Q: What surface does this nanobody cover on its target, a PqqD family protein from Pseudomonadota?

A: It covers a largely hydrophobic patch formed by strands near the N-terminus, a later helical stretch and neighboring loops. All structures here are modeled, and every binding outcome is a prediction drawn from them.

Q: These are the sequences, numbered sequentially along each chain rather than by an antibody scheme.

Target: MQYRPNEPDVVSEILDGEAVVIHLQSGTYYSLRDAALDVWQGLAAGWTADDIAACLADDAGVARESVAEPVADFVAQLVAEELVVPYATAGRDAARPFAPRGVFAAPQLQKFTDMQEMLLIDPIHEVTEAGWPIKNPKAE

Starting nanobody: EVQLVESGGGLVQAGGSLRLFCAASGFTISGYFMAWLRQAPGKRREWVALITERGYTSYADSVKDRFTISRDNAKNTVSLQMNSLKPEDTAIYFCARLRLLVVELWGQGTQVTVSS

Modelled complex:
């Protein structure tokens, strides 16, 4: 079974070895790193779970059997969260969609149920105390 | 210098409309998720609307169907159309640049006051 990201309802941003995946209808978001990021990128490129698992196992120098089940379990979690949907396609990207890591750990799906949680960054931004902070830090 | 500058705030009667603008300088918005946040006296800062680099949007439940976020990558601006305004929409509104849903940069804010 081939899967793809559930666009346009599910979107993602990938930067610095992490993906944030957002379900735009529910406001639920997820953090993916390491093997989870690799599986996400592989599915987005049209790779099957089996092909991704084989690639991850070869990169880590471990038996494919030790990788296949954790990867399949993770893909089942993505399906259960409606982050990916079944997809029929004639092919996939030939180029591998993720860099070798040299190690394998079971991919994990870190879920957050309320995007408002990201707004609890710094209590000094509350208006009731001393007024609003005057300036943002400059970015270079 | 990297900046976001909000404008378009003001006093408006309940049921009215207002459009906020955010101008970015020192960087191009085209590769970023952008958002509007707001903060009212006595309340936490809250997320209002988000727009992805590809133009997909998400809204807080309290503003859904009343507010519309949009981006104009050619003009390097983000806007927020606010319709059917209520007194509880009174707040300082901030434009924000996001990375992985974390606020990296926000402007000075623009005051919106909705009278009954």

What happens when the binder takes L101V and L105W?

A: The calculation strongly disfavors this mutant. In CDR3, L101 lay among the target's V20, I22, Y29, M115 and M118, while L105 only grazed P137. The mutant has no reliable modeled placement. Valine may be too short for that hydrophobic pocket, but the two mutations cannot be separated. The start remains the working design.

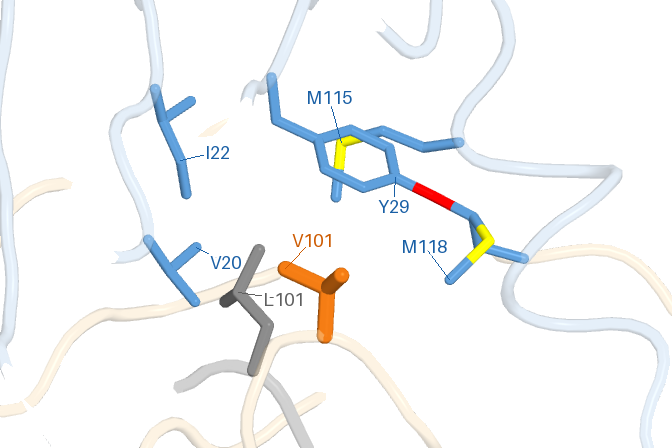
L101V, with the old side chain gray, the new one orange, and target residues V20, I22, Y29, M115 and M118 blue. Each close-up shows one of several predicted models, with close polar atoms joined by dashes; the discussion ignores those that don't recur across predictions.

Q: What about S58W with V102K?

A: The predicted effect is strongly positive. In CDR2, S58 touched target L24 and hydrogen-bonded to its backbone. Tryptophan gives up that bond but spreads across L24, G27 and M115. The binder shifts, and its W47 gains a hydrogen bond to the M115 backbone. CDR3 position 102 stays peripheral, brushing D122 instead of M118. This mutant becomes the working design.

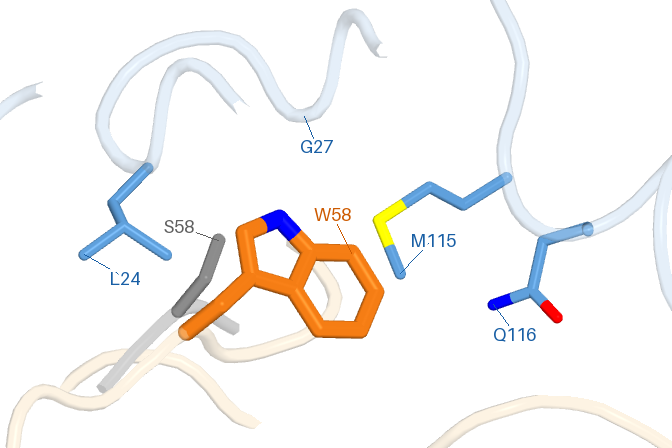
S58W beside target L24, G27, M115 and Q116.

Q: And F33W, in CDR1?

A: It is favored by the calculation. In the working design, F33 rests against target E13, whereas tryptophan also reaches V11, S12 and I22. The larger ring probably covers more of the strand surface. W33 is carried forward.

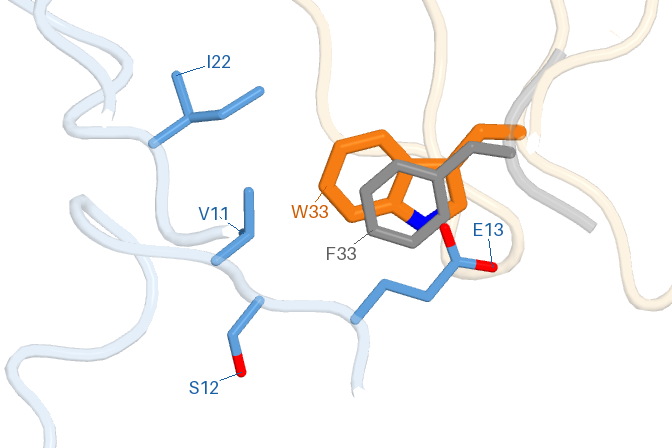
F33W with target V11, S12, E13 and I22.

Q: What does the reversal W58S do?

A: Its predicted effect is strongly negative. Serine loses target G27 and only skims L24 and M115. The binder moves, and W47 loses its bond to the M115 backbone. Since K102 is still present, this isolates the tryptophan's value, and W58 stays.

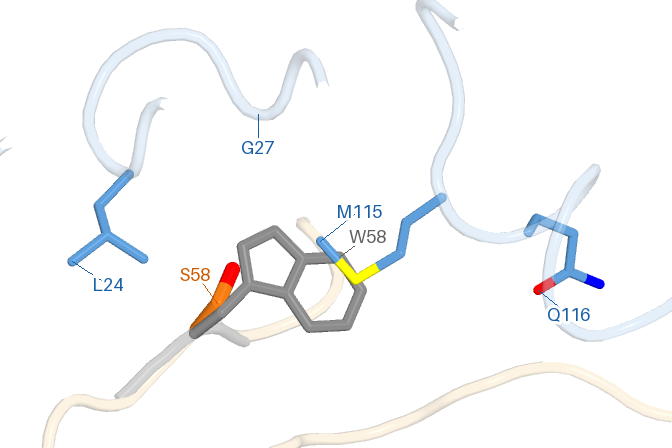
W58S near target L24, G27, M115 and Q116.

Q: How do Y56K and L105V fare together?

A: The calculation disfavors them. In CDR2, lysine keeps tyrosine's contacts with target P8 and V11 but loses L24. V105 gives up a faint touch on N136, and framework Q39 leaves target W132 as the binder shifts. A ring may suit that nonpolar patch better than a charged chain, though neither mutation is isolated. Both are dropped.

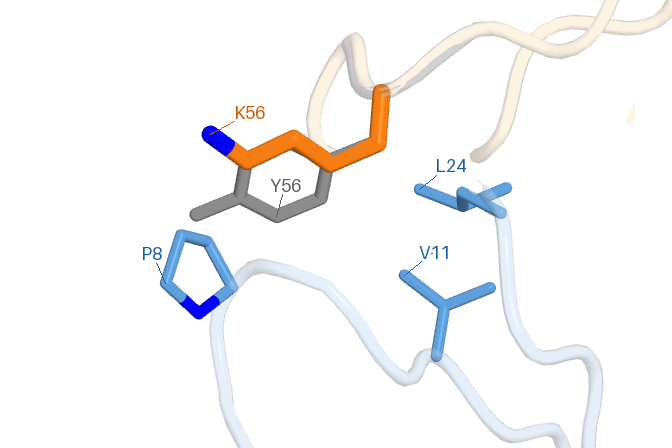
Y56K with target P8, V11 and L24.

Q: What about W58F?

A: The predicted effect is negative. Phenylalanine still meets target L24, G27 and M115, but the binder resettles, separating framework L37 from L119 and Q39 from W132. Tryptophan's larger ring may hold an orientation that suits the wider interface, so it remains.

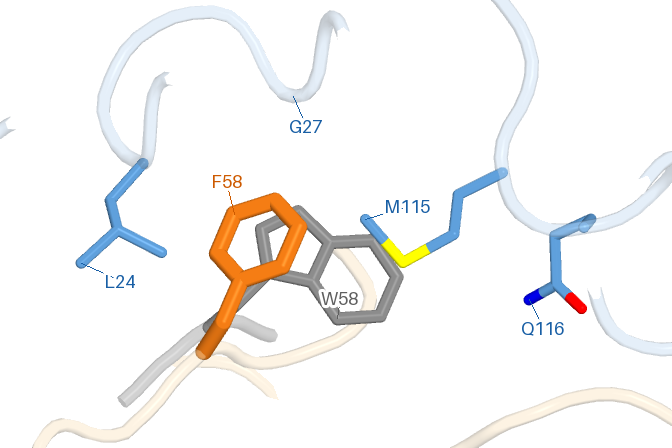
W58F against target L24, G27, M115 and Q116.

Q: And T57A, in CDR2?

A: This mutant is favored by the calculation. Threonine and alanine both just brush target L24. Elsewhere, binder W47 gains contact with M118, while Q39 loses W132. The local contacts do not explain the gain, which may be indirect. A57 joins the working design.

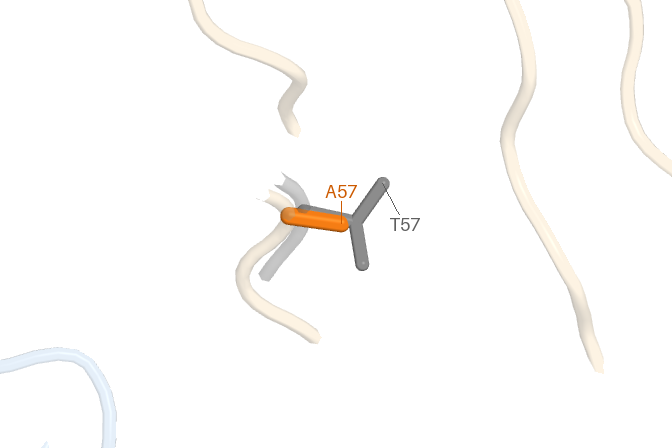
T57A, with no target residue close enough to be drawn.

Q: What comes of L101I with V103N?

A: The pair is strongly disfavored by the calculation and is discarded. Isoleucine meets the same target residues as leucine, though the binder shifts. In CDR3, N103 loses valine's light contact with V127. Either isoleucine's different branching or asparagine's polarity could be responsible.

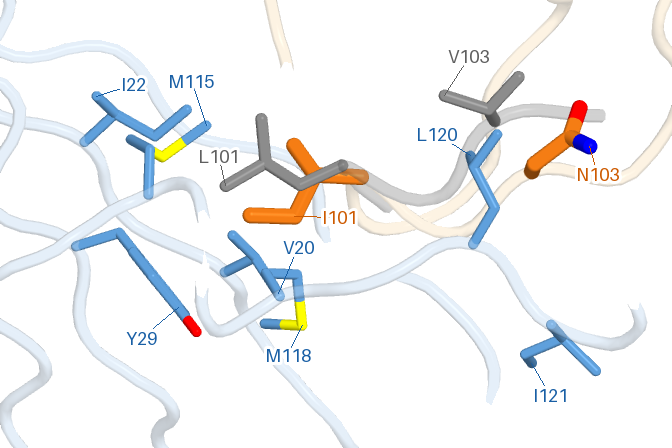
L101I and V103N, with target residues including V20, I22, Y29, M115 and M118.

Q: How does R54N compare?

A: The predicted effect is neutral. CDR2 loses its salt bridge to target E7, and asparagine finds no lasting partner. As the binder shifts, W58 gains I22, L101 loses it, and W106 leaves W132. The salt bridge seems dispensable, perhaps because water competes for such charges. The working design keeps R54.

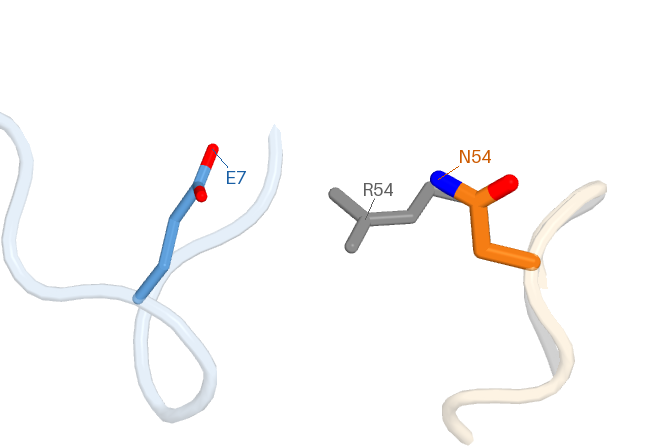
R54N beside target E7.

Q: And T52Q, also in CDR2?

A: The calculation strongly disfavors it. Glutamine touches target V11 as threonine did, but the binder is displaced. Although W58 gains I22, L37 loses L119 and W47 loses its bond to the M115 backbone. There may be little room for a longer side chain, so T52 stays.

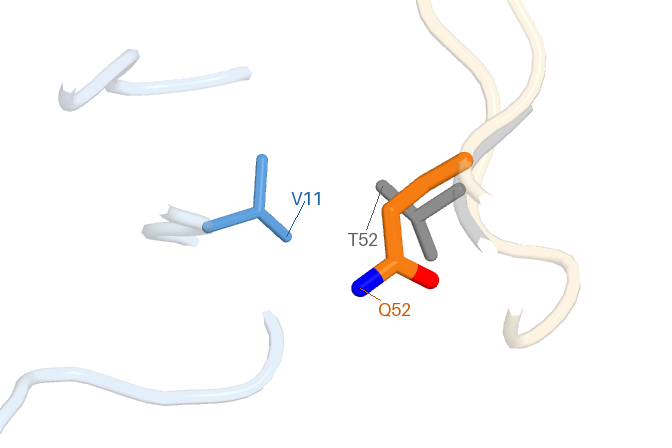
T52Q next to target V11.

Q: What about L50V with L105M?

A: Their predicted effect is negative. In CDR2, L50 lightly touched target I22 and M115, and valine reaches only M115. Methionine at 105 loses a slight contact with V127, and binder W47 slips off M118. Shortening residue 50 may loosen the packing, but the cause is unresolved. Neither is kept.

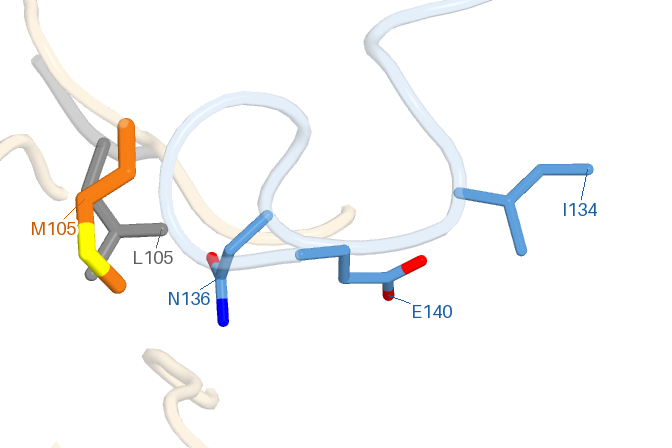
L105M with target I134, N136 and E140.

Q: What does L50N do alone?

A: It is strongly disfavored by the calculation. Asparagine makes no stable target contact. In the shifted complex W58 trades G27 for I22, L37 loses L119, and W47 loses its bond to M115. Leucine, which stays, probably supports the surrounding hydrophobic packing despite its light contacts.

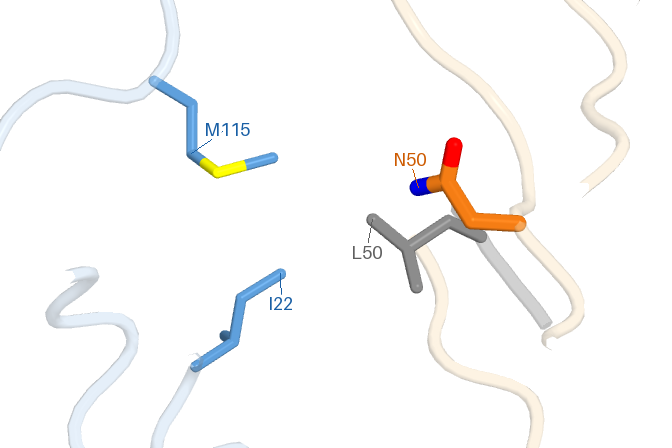
L50N near target I22 and M115.

Q: How about T52F with W58V?

A: The predicted effect is strongly negative. F52 extends from target V11 to I22 and L24, but V58 loses G27 and M115 and scarcely reaches L24. Binder R45 and Y56 gain contacts, while L37 loses L119, W47 loses M118, and L100 loses its backbone hydrogen bond to E13. This fits the other replacements at 52 and 58, without showing which matters more. Both are dropped.

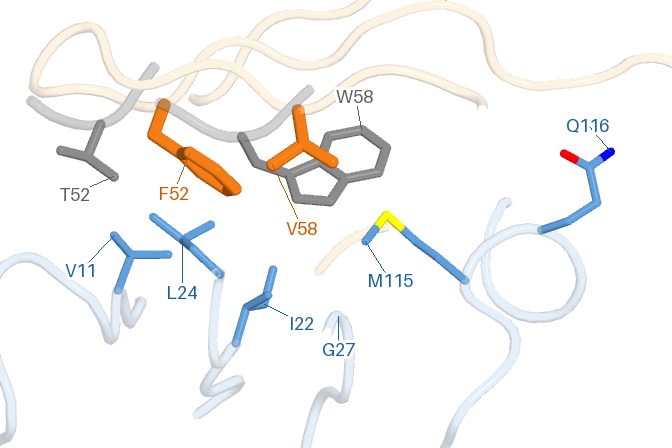
T52F and W58V with target V11, I22, L24, G27 and M115.

Q: And E104Q, in CDR3?

A: The calculation shows no real preference. Glutamate skimmed target V127 and T128, glutamine skims only V127, and binder W106 picks up P133. The charge appears unimportant at this edge, and the working design is unchanged.

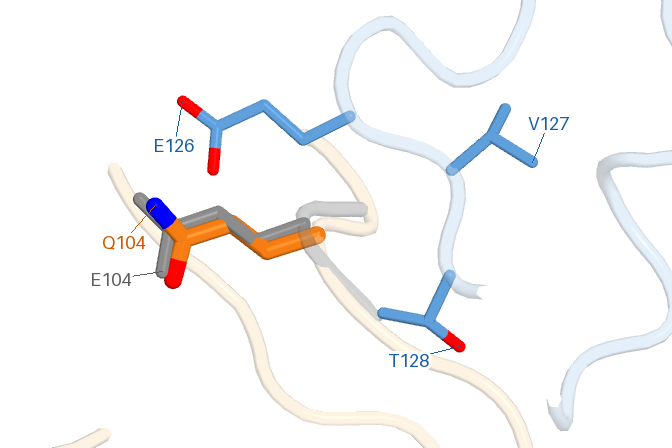
E104Q beside target E126, V127 and T128.

Q: What happens with A57F and V103N?

A: The calculation strongly disfavors this mutant, and it is set aside. Phenylalanine merely grazes target L24, as alanine did, and N103 again loses V127. These small changes do not explain the drop. V103N is a suspect because both mutants carrying it fare badly, but it never appears alone.

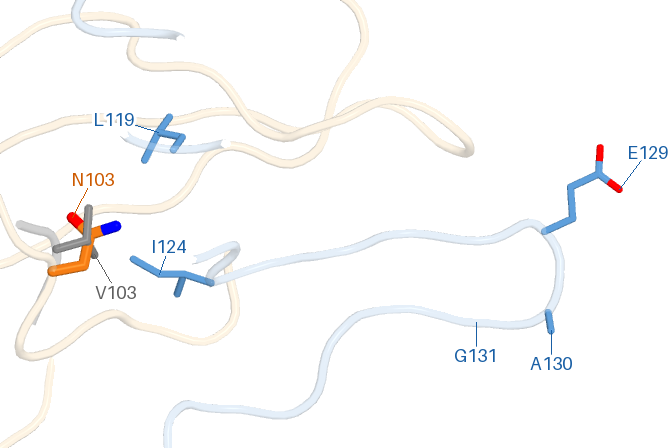
V103N with target L119, I124, E129, A130 and G131.

Q: What does W58S do now that A57 is present?

A: The predicted effect is again strongly negative. Serine loses target G27 and retains only traces of contact with L24 and M115. Binder L50 and Y56 pick up contacts nearby, but L37 loses L119 and W47 loses M118. The neighbors apparently cannot replace the ring, so W58 stays.

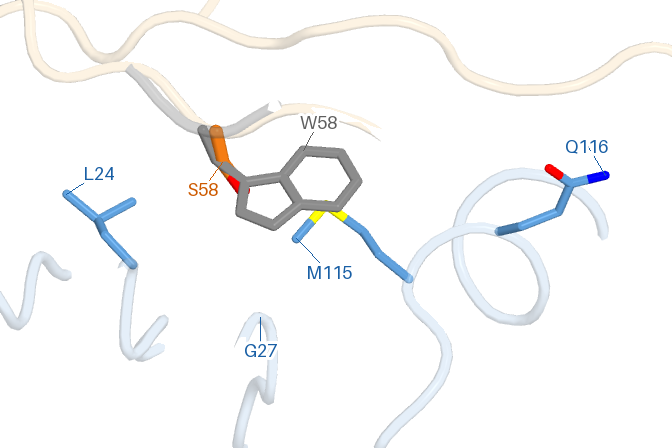
W58S with target L24, G27, M115 and Q116.

Q: And L101E?

A: It is strongly disfavored by the calculation, with no dependable placement of the binder. Leucine filled the pocket lined by target V20, I22, Y29, M115 and M118, where burying a charge would probably be costly. L101 is retained.

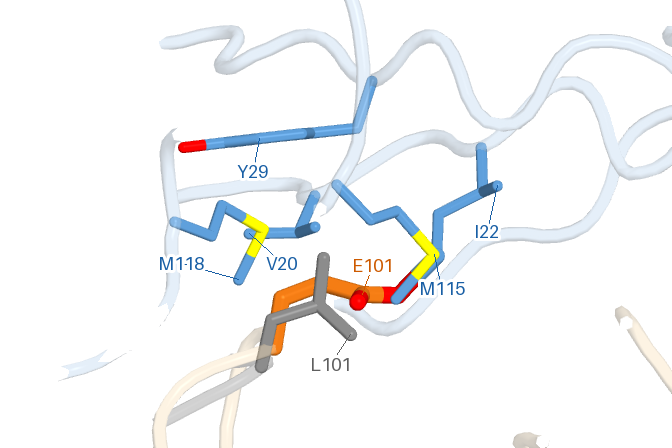
L101E among target V20, I22, Y29, M115 and M118.

Q: What about L105F?

A: The predicted effect is about neutral. Leucine only brushed target V127, while phenylalanine lies against N136 and P137. Added contact with the target's C-terminal tail brings no evident benefit, so L105 stays.

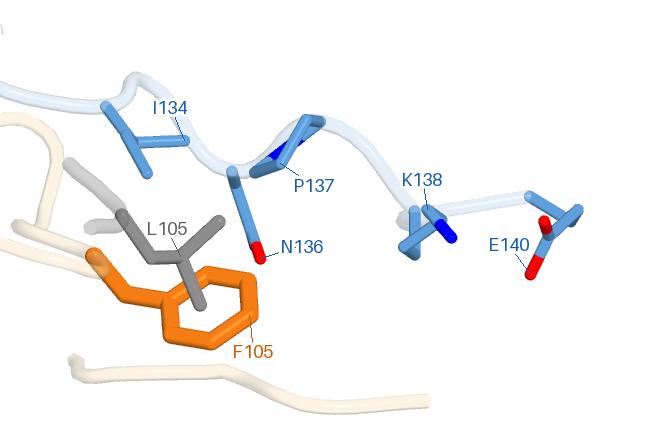
L105F near target I134, N136, P137, K138 and E140.

Q: Which design comes out best overall?

A: The one carrying F33W, T57A, S58W and V102K. The calculation strongly favors it over the start and models its interface with confidence.

Final nanobody: EVQLVESGGGLVQAGGSLRLFCAASGFTISGYWMAWLRQAPGKRREWVALITERGYAWYADSVKDRFTISRDNAKNTVSLQMNSLKPEDTAIYFCARLRLLKVELWGQGTQVTVSS

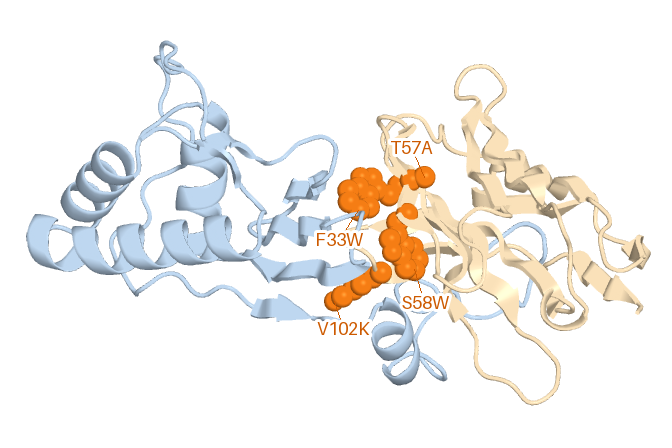
The final complex, with the target pale blue, the binder pale orange, and side chains that differ from the start as orange spheres.

Q: So what does this target want from a binder?

A: The predictions favor broad hydrophobic coverage of its strands and helix. They prefer tryptophan at binder position 58, over target L24, G27 and M115, and at 33, over V11, S12, E13 and I22. Leucine suits 101, in the pocket between strands and helix. Framework W47 and L37 hold the helix, and L100 bonds to E13 through its backbone, though these three were never varied.

Around that core, the predictions favor leucine at 50, compact threonine at 52 and alanine at 57. Keeping Y56 and V103 looks prudent, on evidence from paired mutations only, while K102 has no demonstrated benefit of its own. The charges at 54 and 104 seem optional, as does extra contact from 105. The calculation argues against shrinking 58, lengthening 52, or putting a polar side chain at 50 or a charge at 101.